Editing a minibinder against a YlbF family regulator

The target is a YlbF family regulator from Eubacterium, or possibly one domain of it.

Target sequence: MSDTPMELARDIVNLIMESESYQRYKSALEQIISTPEQLEKLKEVISLQNEFGKKRLRGEDDFFLERHVSQNYYKLLLDEDMRDFFKYRKELADTFVSVYNTIADESFVKTLGITLS

Starting binder: MSEEEYEQAKKFTAVLLGMLLGKVMGKDDEDIRQAAYDAYEKLSGSSPDDDEFDYFYDEALDLIA

In silico complex, binder last:
Amino acid sequence: MSDTPMELARDIVNLIMESESYQRYKSALEQIISTPEQLEKLKEVISLQNEFGKKRLRGEDDFFLERHVSQNYYKLLLDEDMRDFFKYRKELADTFVSVYNTIADESFVKTLGITLS
Amino acid sequence: MSEEEYEQAKKFTAVLLGMLLGKVMGKDDEDIRQAAYDAYEKLSGSSPDDDEFDYFYDEALDLIA
Repeated sequence: MSDTPMELARDIVNLIMESESYQRYKSALEQIISTPEQLEKLKEVISLQNEFGKKRLRGEDDFFLERHVSQNYYKLLLDEDMRDFFKYRKELADTFVSVYNTIADESFVKTLGITLS
Repeated sequence: MSEEEYEQAKKFTAVLLGMLLGKVMGKDDEDIRQAAYDAYEKLSGSSPDDDEFDYFYDEALDLIA
């Protein structure tokens, strides 16, 4: 049961989603969702960030969009709930990256006694 | 656990993590799928398999939704 590859992956993700880091992120998001005006402001900034990110991935520089995104982002940070949200989102994202780097590290895998046969 | 089973677990975990990270960063569905694929492809090495990815991605959608 817990020995299947798919079940082990589910267990790892469930542990992350039960973590204090994930719960702090969820709680901060719920606080913003309870205020429709703040939620709309957050959605607008996230949409601008996504637009800029896509341009960056295509190798396109857009200085005015970059500045616009930054200005609107910093306006959000005037609100304590927004500061909390972005803080916990970053901490959670760092956790995801750390877990991913751990599973990709072949040296770490060998330390756990898993072999390439 | 066999080596093949362990590699399957790593690949599925990578898809799940990529999807979760994309969702947490507020990306749209197309970009979330791309983030999951990028994580899968990097871990898959020399032989990424689009049918295998689609299987893991569909399973991840059912789990995380």

All structures and binding outcomes here are computed predictions, with no assay behind them.

Problem: Do L20V and V24Q, in the binder's first helix, help or harm binding?

Solution: They harm predicted binding greatly. In the parent, meaning the best design so far, L20 rests on target F96, and V24 sits among target Y25, R89, L92 and F96. The variant has no reliable placement. Shortening one hydrophobic side chain and making the other polar could each spoil this largely greasy patch.

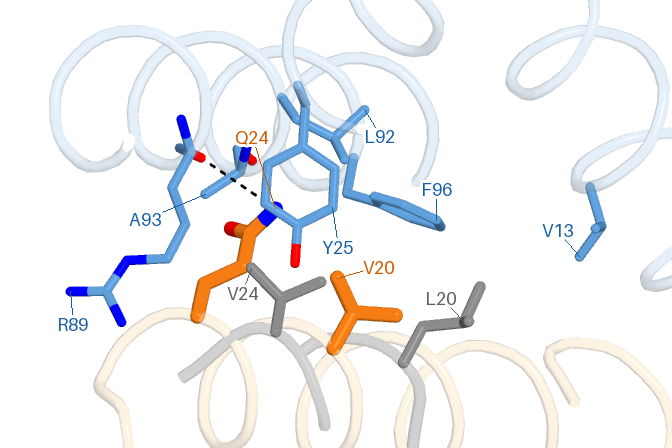
L20V and V24Q near target Y25, R89, L92 and F96, with old side chains gray, new ones orange and target residues blue. Only one of the repeated predictions is pictured each time, with dashes for its possible hydrogen bonds; the description keeps to bonds found in a majority of the models.

Problem: Should E5D in helix 1 and Y55D in helix 3 go into affinity maturation?

Solution: They are optional, as predicted binding hardly changes. D5 keeps the negative charge and the contact with target P5. D55 gives up the tyrosine's contact with target M6, and binder L17 leaves target F96, so both contacts seem dispensable here. The parent stays.

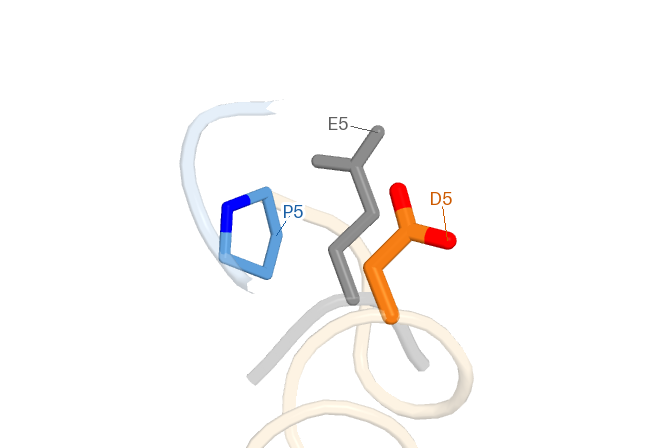
E5D beside target P5.

Problem: Does V24R alone make the binder weaker?

Solution: Yes, it is predicted to be far weaker, and no dependable pose emerges. A long, charged arginine probably cannot fit where valine nestles against target Y25, L92 and F96, and target R89 may repel it.

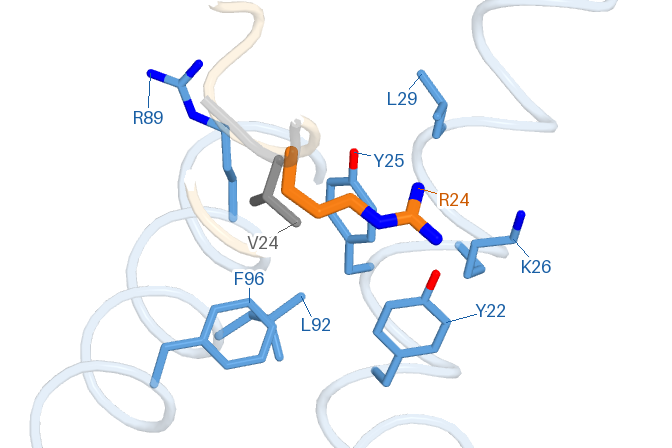
V24R laid onto the parent's pose, near target Y25, R89, L92 and F96.

Problem: Does F56Q, in helix 3, render the binder less effective?

Solution: Yes, less effective in the prediction. F56 lies against target M6, which glutamine only grazes. Binder L43 gains a backbone hydrogen bond to target Y100, but that apparently cannot replace an aromatic ring beside the methionine.

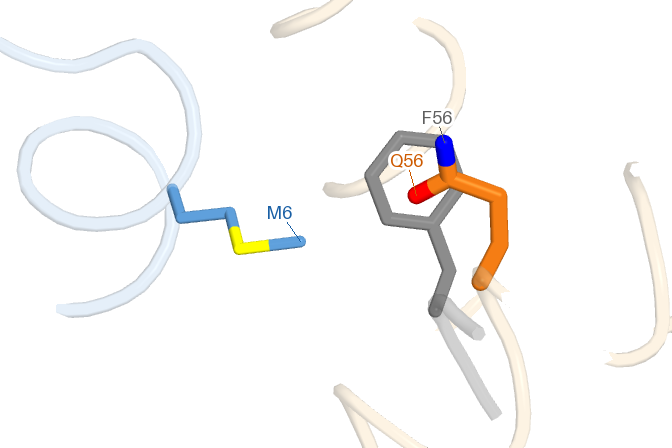
F56Q beside target M6.

Problem: Do Q8E in helix 1 and K27L in the following loop leave binding better or worse?

Solution: Neither; modelled binding is about equal. Position 8 trades its contact with target P5 for a faint one with M6, while L27 settles against target N50, which lysine only brushed. Binder M1 loses target L8, and binder L17 loses target F96. Gains and losses may cancel, and neither edit is kept.

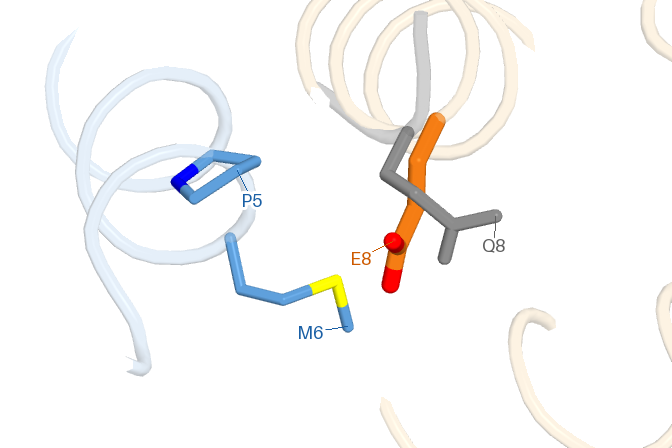
Q8E near target P5 and M6.

Problem: In which direction does Y55M push binding?

Solution: Nowhere much, by prediction. Like aspartate before it, methionine fails to keep the tyrosine's contact with target M6, again suggesting that this contact adds little. The starting design remains the parent.

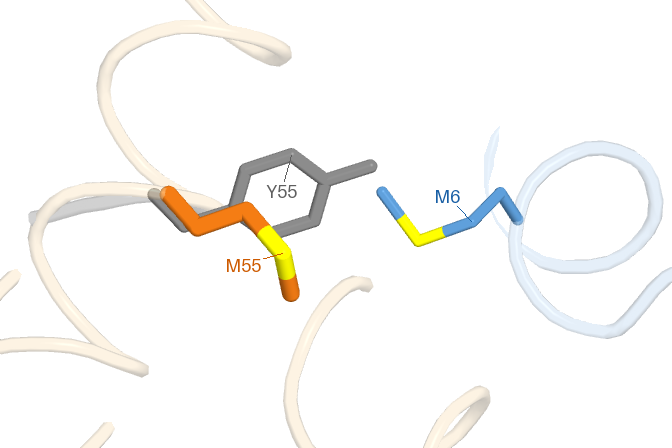
Y55M near target M6.

Problem: Does A9F, in the binder's first helix, help or harm?

Solution: It helps predicted binding. Alanine reaches only target P5, whereas phenylalanine also reaches target L8, A9, I12 and I103, probably filling a hydrophobic hollow. The pose shifts: binder F12 gains target R10, while binder M1, L17 and K42 lose their contacts with target L8, F96 and Y100, respectively. This variant becomes the parent.

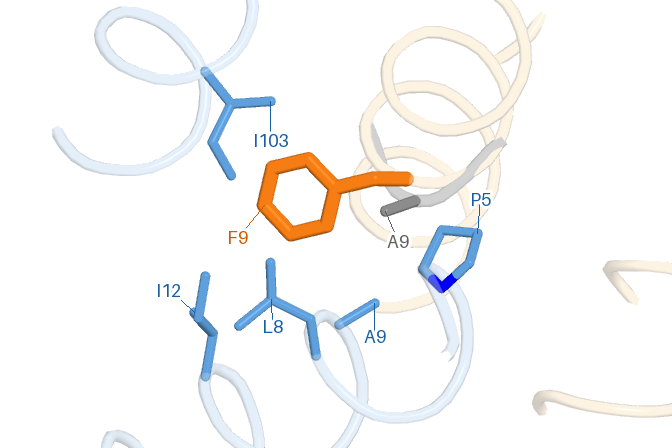
A9F among target P5, L8, A9, I12 and I103.

Problem: Should L21V in helix 1 and L43I in helix 2 go forward?

Solution: No; they are predicted to undermine binding. L21 touches target A93, F96, L112 and I114, of which valine keeps only F96. I43 retains target Y100 and A104, adding I103 and a backbone hydrogen bond to Y100, and binder K42 regains Y100. Both new side chains branch near the backbone, which helices tend to dislike, but neither can be blamed individually.

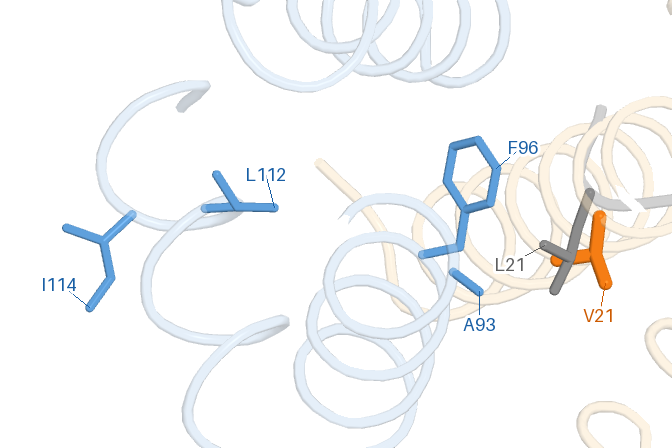
L21V near target A93, F96, L112 and I114.

Problem: Does Y55V make the binder weaker?

Solution: Yes, the prediction is weaker binding. Contact with target M6 goes, while binder M25 gains a backbone hydrogen bond to target N50. Aspartate and methionine lost the same contact without apparent cost in the earlier parent, so the contacts do not explain this drop.

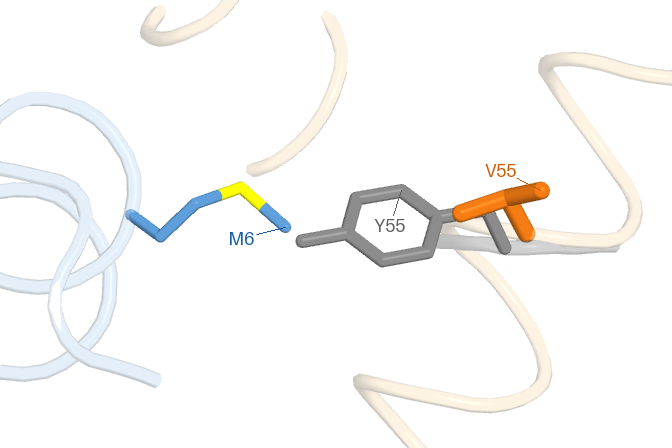
Y55V near target M6.

Problem: Does E5V render the binder less effective?

Solution: Yes, it is expected to bind less well. Valine still meets target P5, and binder L20 even gains target V13. Since aspartate was tolerated here, the missing negative charge may matter, though no lost contact demonstrates it.

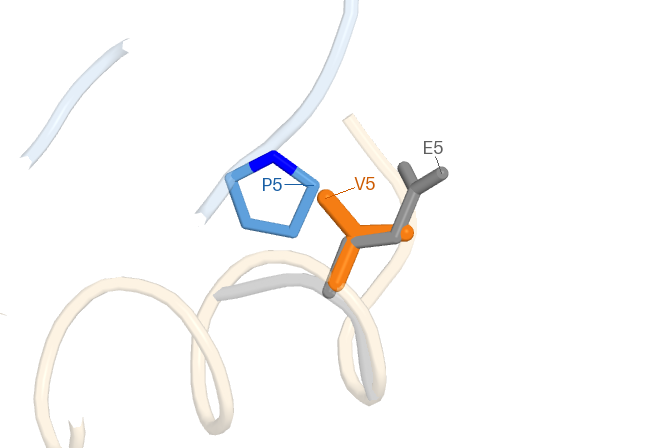
E5V beside target P5.

Problem: Do L16I in helix 1 and L43R in helix 2 leave binding better or worse?

Solution: Worse, as modelled. I16 keeps leucine's contacts with target A9 and V13. R43 hydrogen-bonds to target Y100 but gives up leucine's snug fit against Y100 and A104. Binder A39 loses its backbone hydrogen bond to Y100, and binder K10 and E59 lose target I103 and M6, respectively. Arginine looks the more disruptive change, but it is not tested alone.

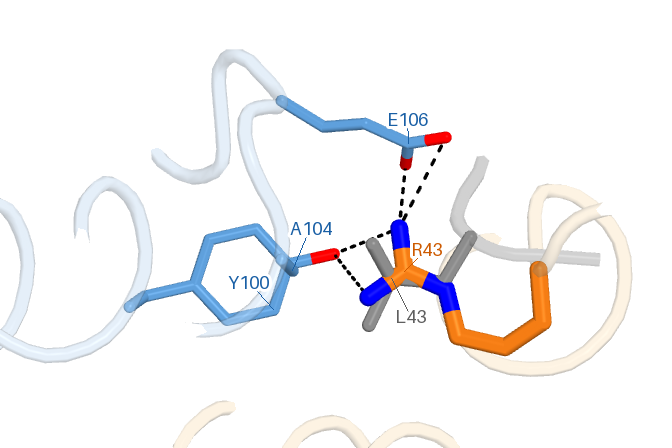
L43R near target Y100, A104 and E106.

Problem: In which direction does A14S, in helix 1, push binding?

Solution: Predicted binding stays about where it was. Serine lies against target Y100 as alanine does, and binder K42 regains that ring. A small side chain seems to suffice, with or without a hydroxyl. The parent keeps alanine.

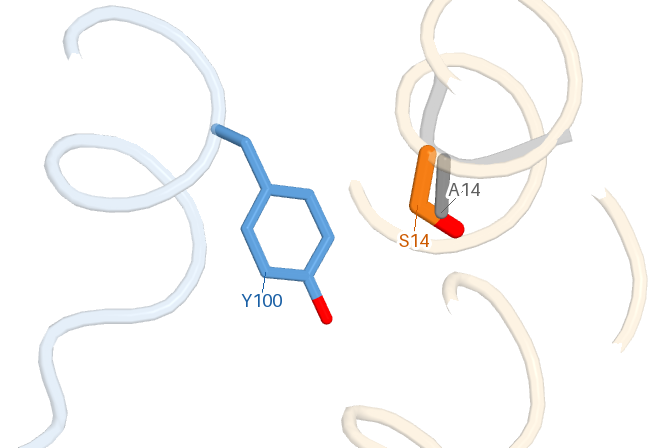
A14S beside target Y100.

Problem: Do L21A in helix 1 and L63V in helix 3 help or harm?

Solution: Together they help, according to the prediction. A21 keeps target F96 but releases A93, L112 and I114. V63 touches target R10 as leucine did, and binder K42 returns to target Y100. The contacts offer no clear reason for the gain, and neither edit can take sole credit. They do suggest that L21's longer reach is unnecessary. Both edits join A9F in the new parent.

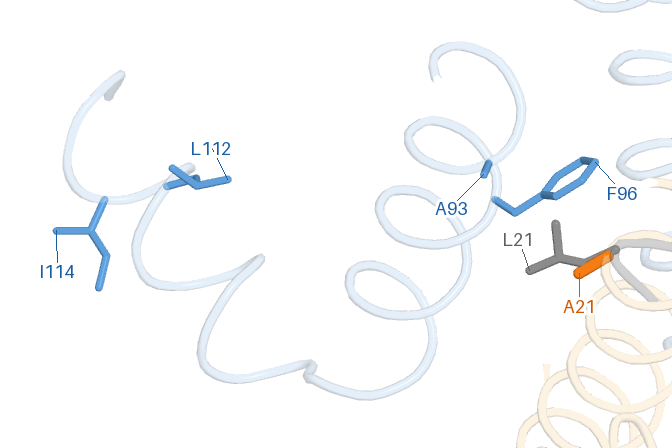
L21A near target A93, F96, L112 and I114.

Problem: Should L16A go into affinity maturation?

Solution: No; it lowers predicted binding. Leucine covers target A9 and V13, while alanine scarcely reaches V13. Binder V63 picks up V13, but probably cannot make up for the hydrophobic bulk removed from helix 1.

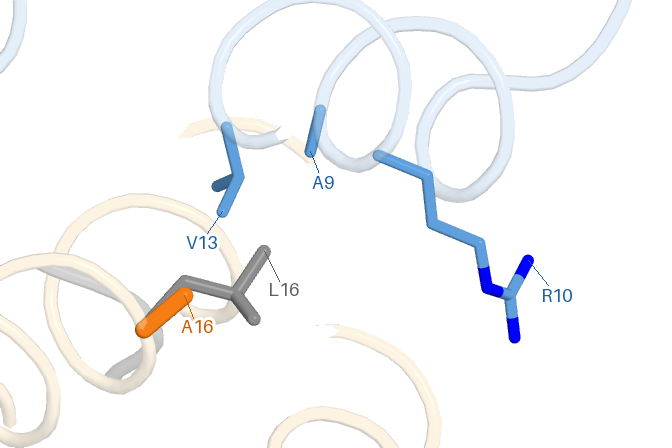
L16A near target A9, R10 and V13.

Problem: Do A14M and L20Y make the binder weaker?

Solution: Yes, far weaker by prediction, with no trustworthy pose. In the parent, A14 faces target Y100, and L20 touches target M17 and F96. Both edits enlarge side chains on the binding face of helix 1, so crowding at either site is a plausible cause.

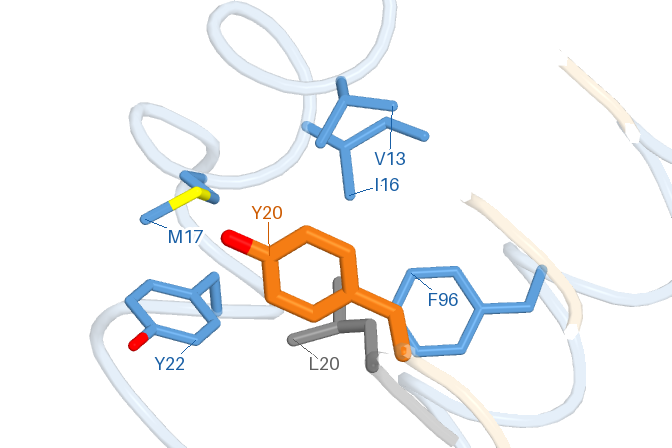
L20Y near target V13, M17 and F96.

Problem: Does F12Y, in helix 1, render the binder less effective?

Solution: No; it is predicted to be about equally effective. The ring still lies on target M6 and A9, although it leaves target R10, and binder E59 loses its salt bridge to R10. Keeping the aromatic ring seems to matter more than those R10 contacts. The parent retains F12.

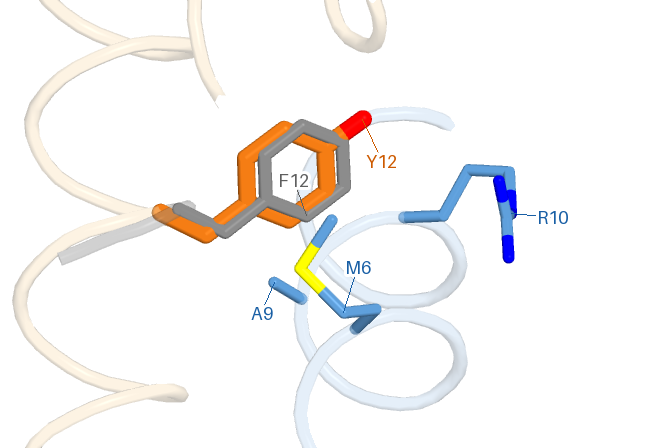
F12Y near target M6, A9 and R10.

Problem: Do E5K and L16I leave binding better or worse?

Solution: Worse, in the computed comparison. K5 still touches target P5, and I16 still touches target A9 and V13, so the contacts give no explanation. Charge reversal would fit a preference for an acid at position 5, but L16I also appeared in an earlier weakened variant and may contribute.

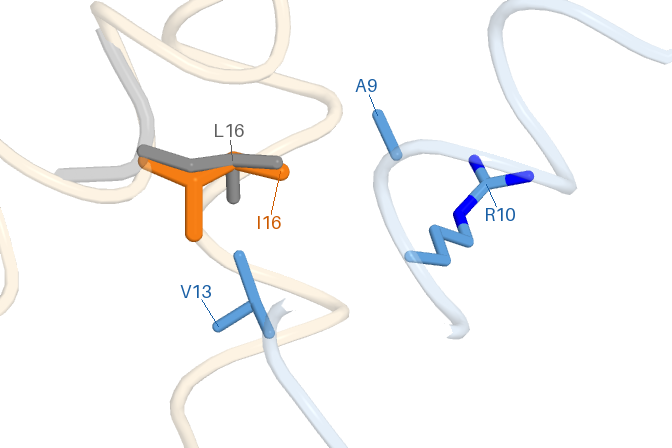
L16I near target A9, R10 and V13.

Problem: In which direction do M1Y, at the binder's N-terminus, and E5M push binding?

Solution: Downward, by prediction. Binder M1 only skims target L8, and tyrosine finds no lasting partner. M5 keeps target P5 but lacks the negative charge, which again may matter, although the paired edits leave the cause open.

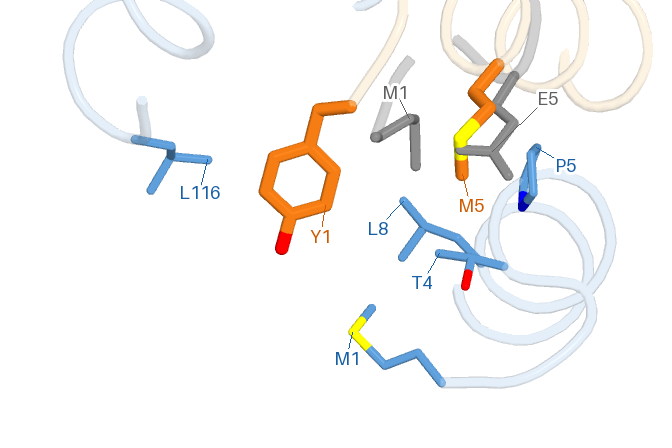
M1Y and E5M near target T4, P5 and L8.

The best design overall carries A9F, L21A and L63V. It has a confidently modelled interface and is predicted to bind far better than the start.

Final binder: MSEEEYEQFKKFTAVLLGMLAGKVMGKDDEDIRQAAYDAYEKLSGSSPDDDEFDYFYDEALDVIA

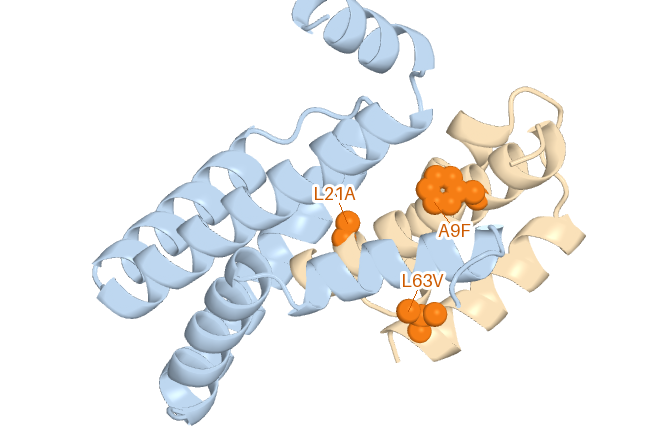
The final complex, with the target pale blue, the binder pale orange and side chains that differ from the start as orange spheres.

The predictions favor a hydrophobic stripe along binder helix 1, with each side chain sized to its site. Position 9 benefits from phenylalanine reaching toward target L8, I12 and I103. Position 12 accepts either phenylalanine or tyrosine over target M6 and A9, and position 16 prefers leucine to alanine against target A9 and V13. Around target F96, the favored set is L20, A21 and V24, with A21 supported only alongside V63. Small residues, alanine or serine, suit position 14 beside target Y100.

Beyond that stripe, the predictions favor keeping binder L43 against target Y100 and A104, F56 against target M6, and probably an acid at position 5. The final model also has salt bridges from binder D31 and E59 to target K54 and R10, and backbone hydrogen bonds to target N50 and Y100, though no edit tests these directly.

The changes to avoid, on these predictions, are arginine at binder position 24, the pairs L20V with V24Q and A14M with L20Y, and, less severely, alanine at 16, glutamine at 56 and valine at 5 or 55. Replacing L43 or putting isoleucine at 16 is also suspect, though each is tried only alongside another edit.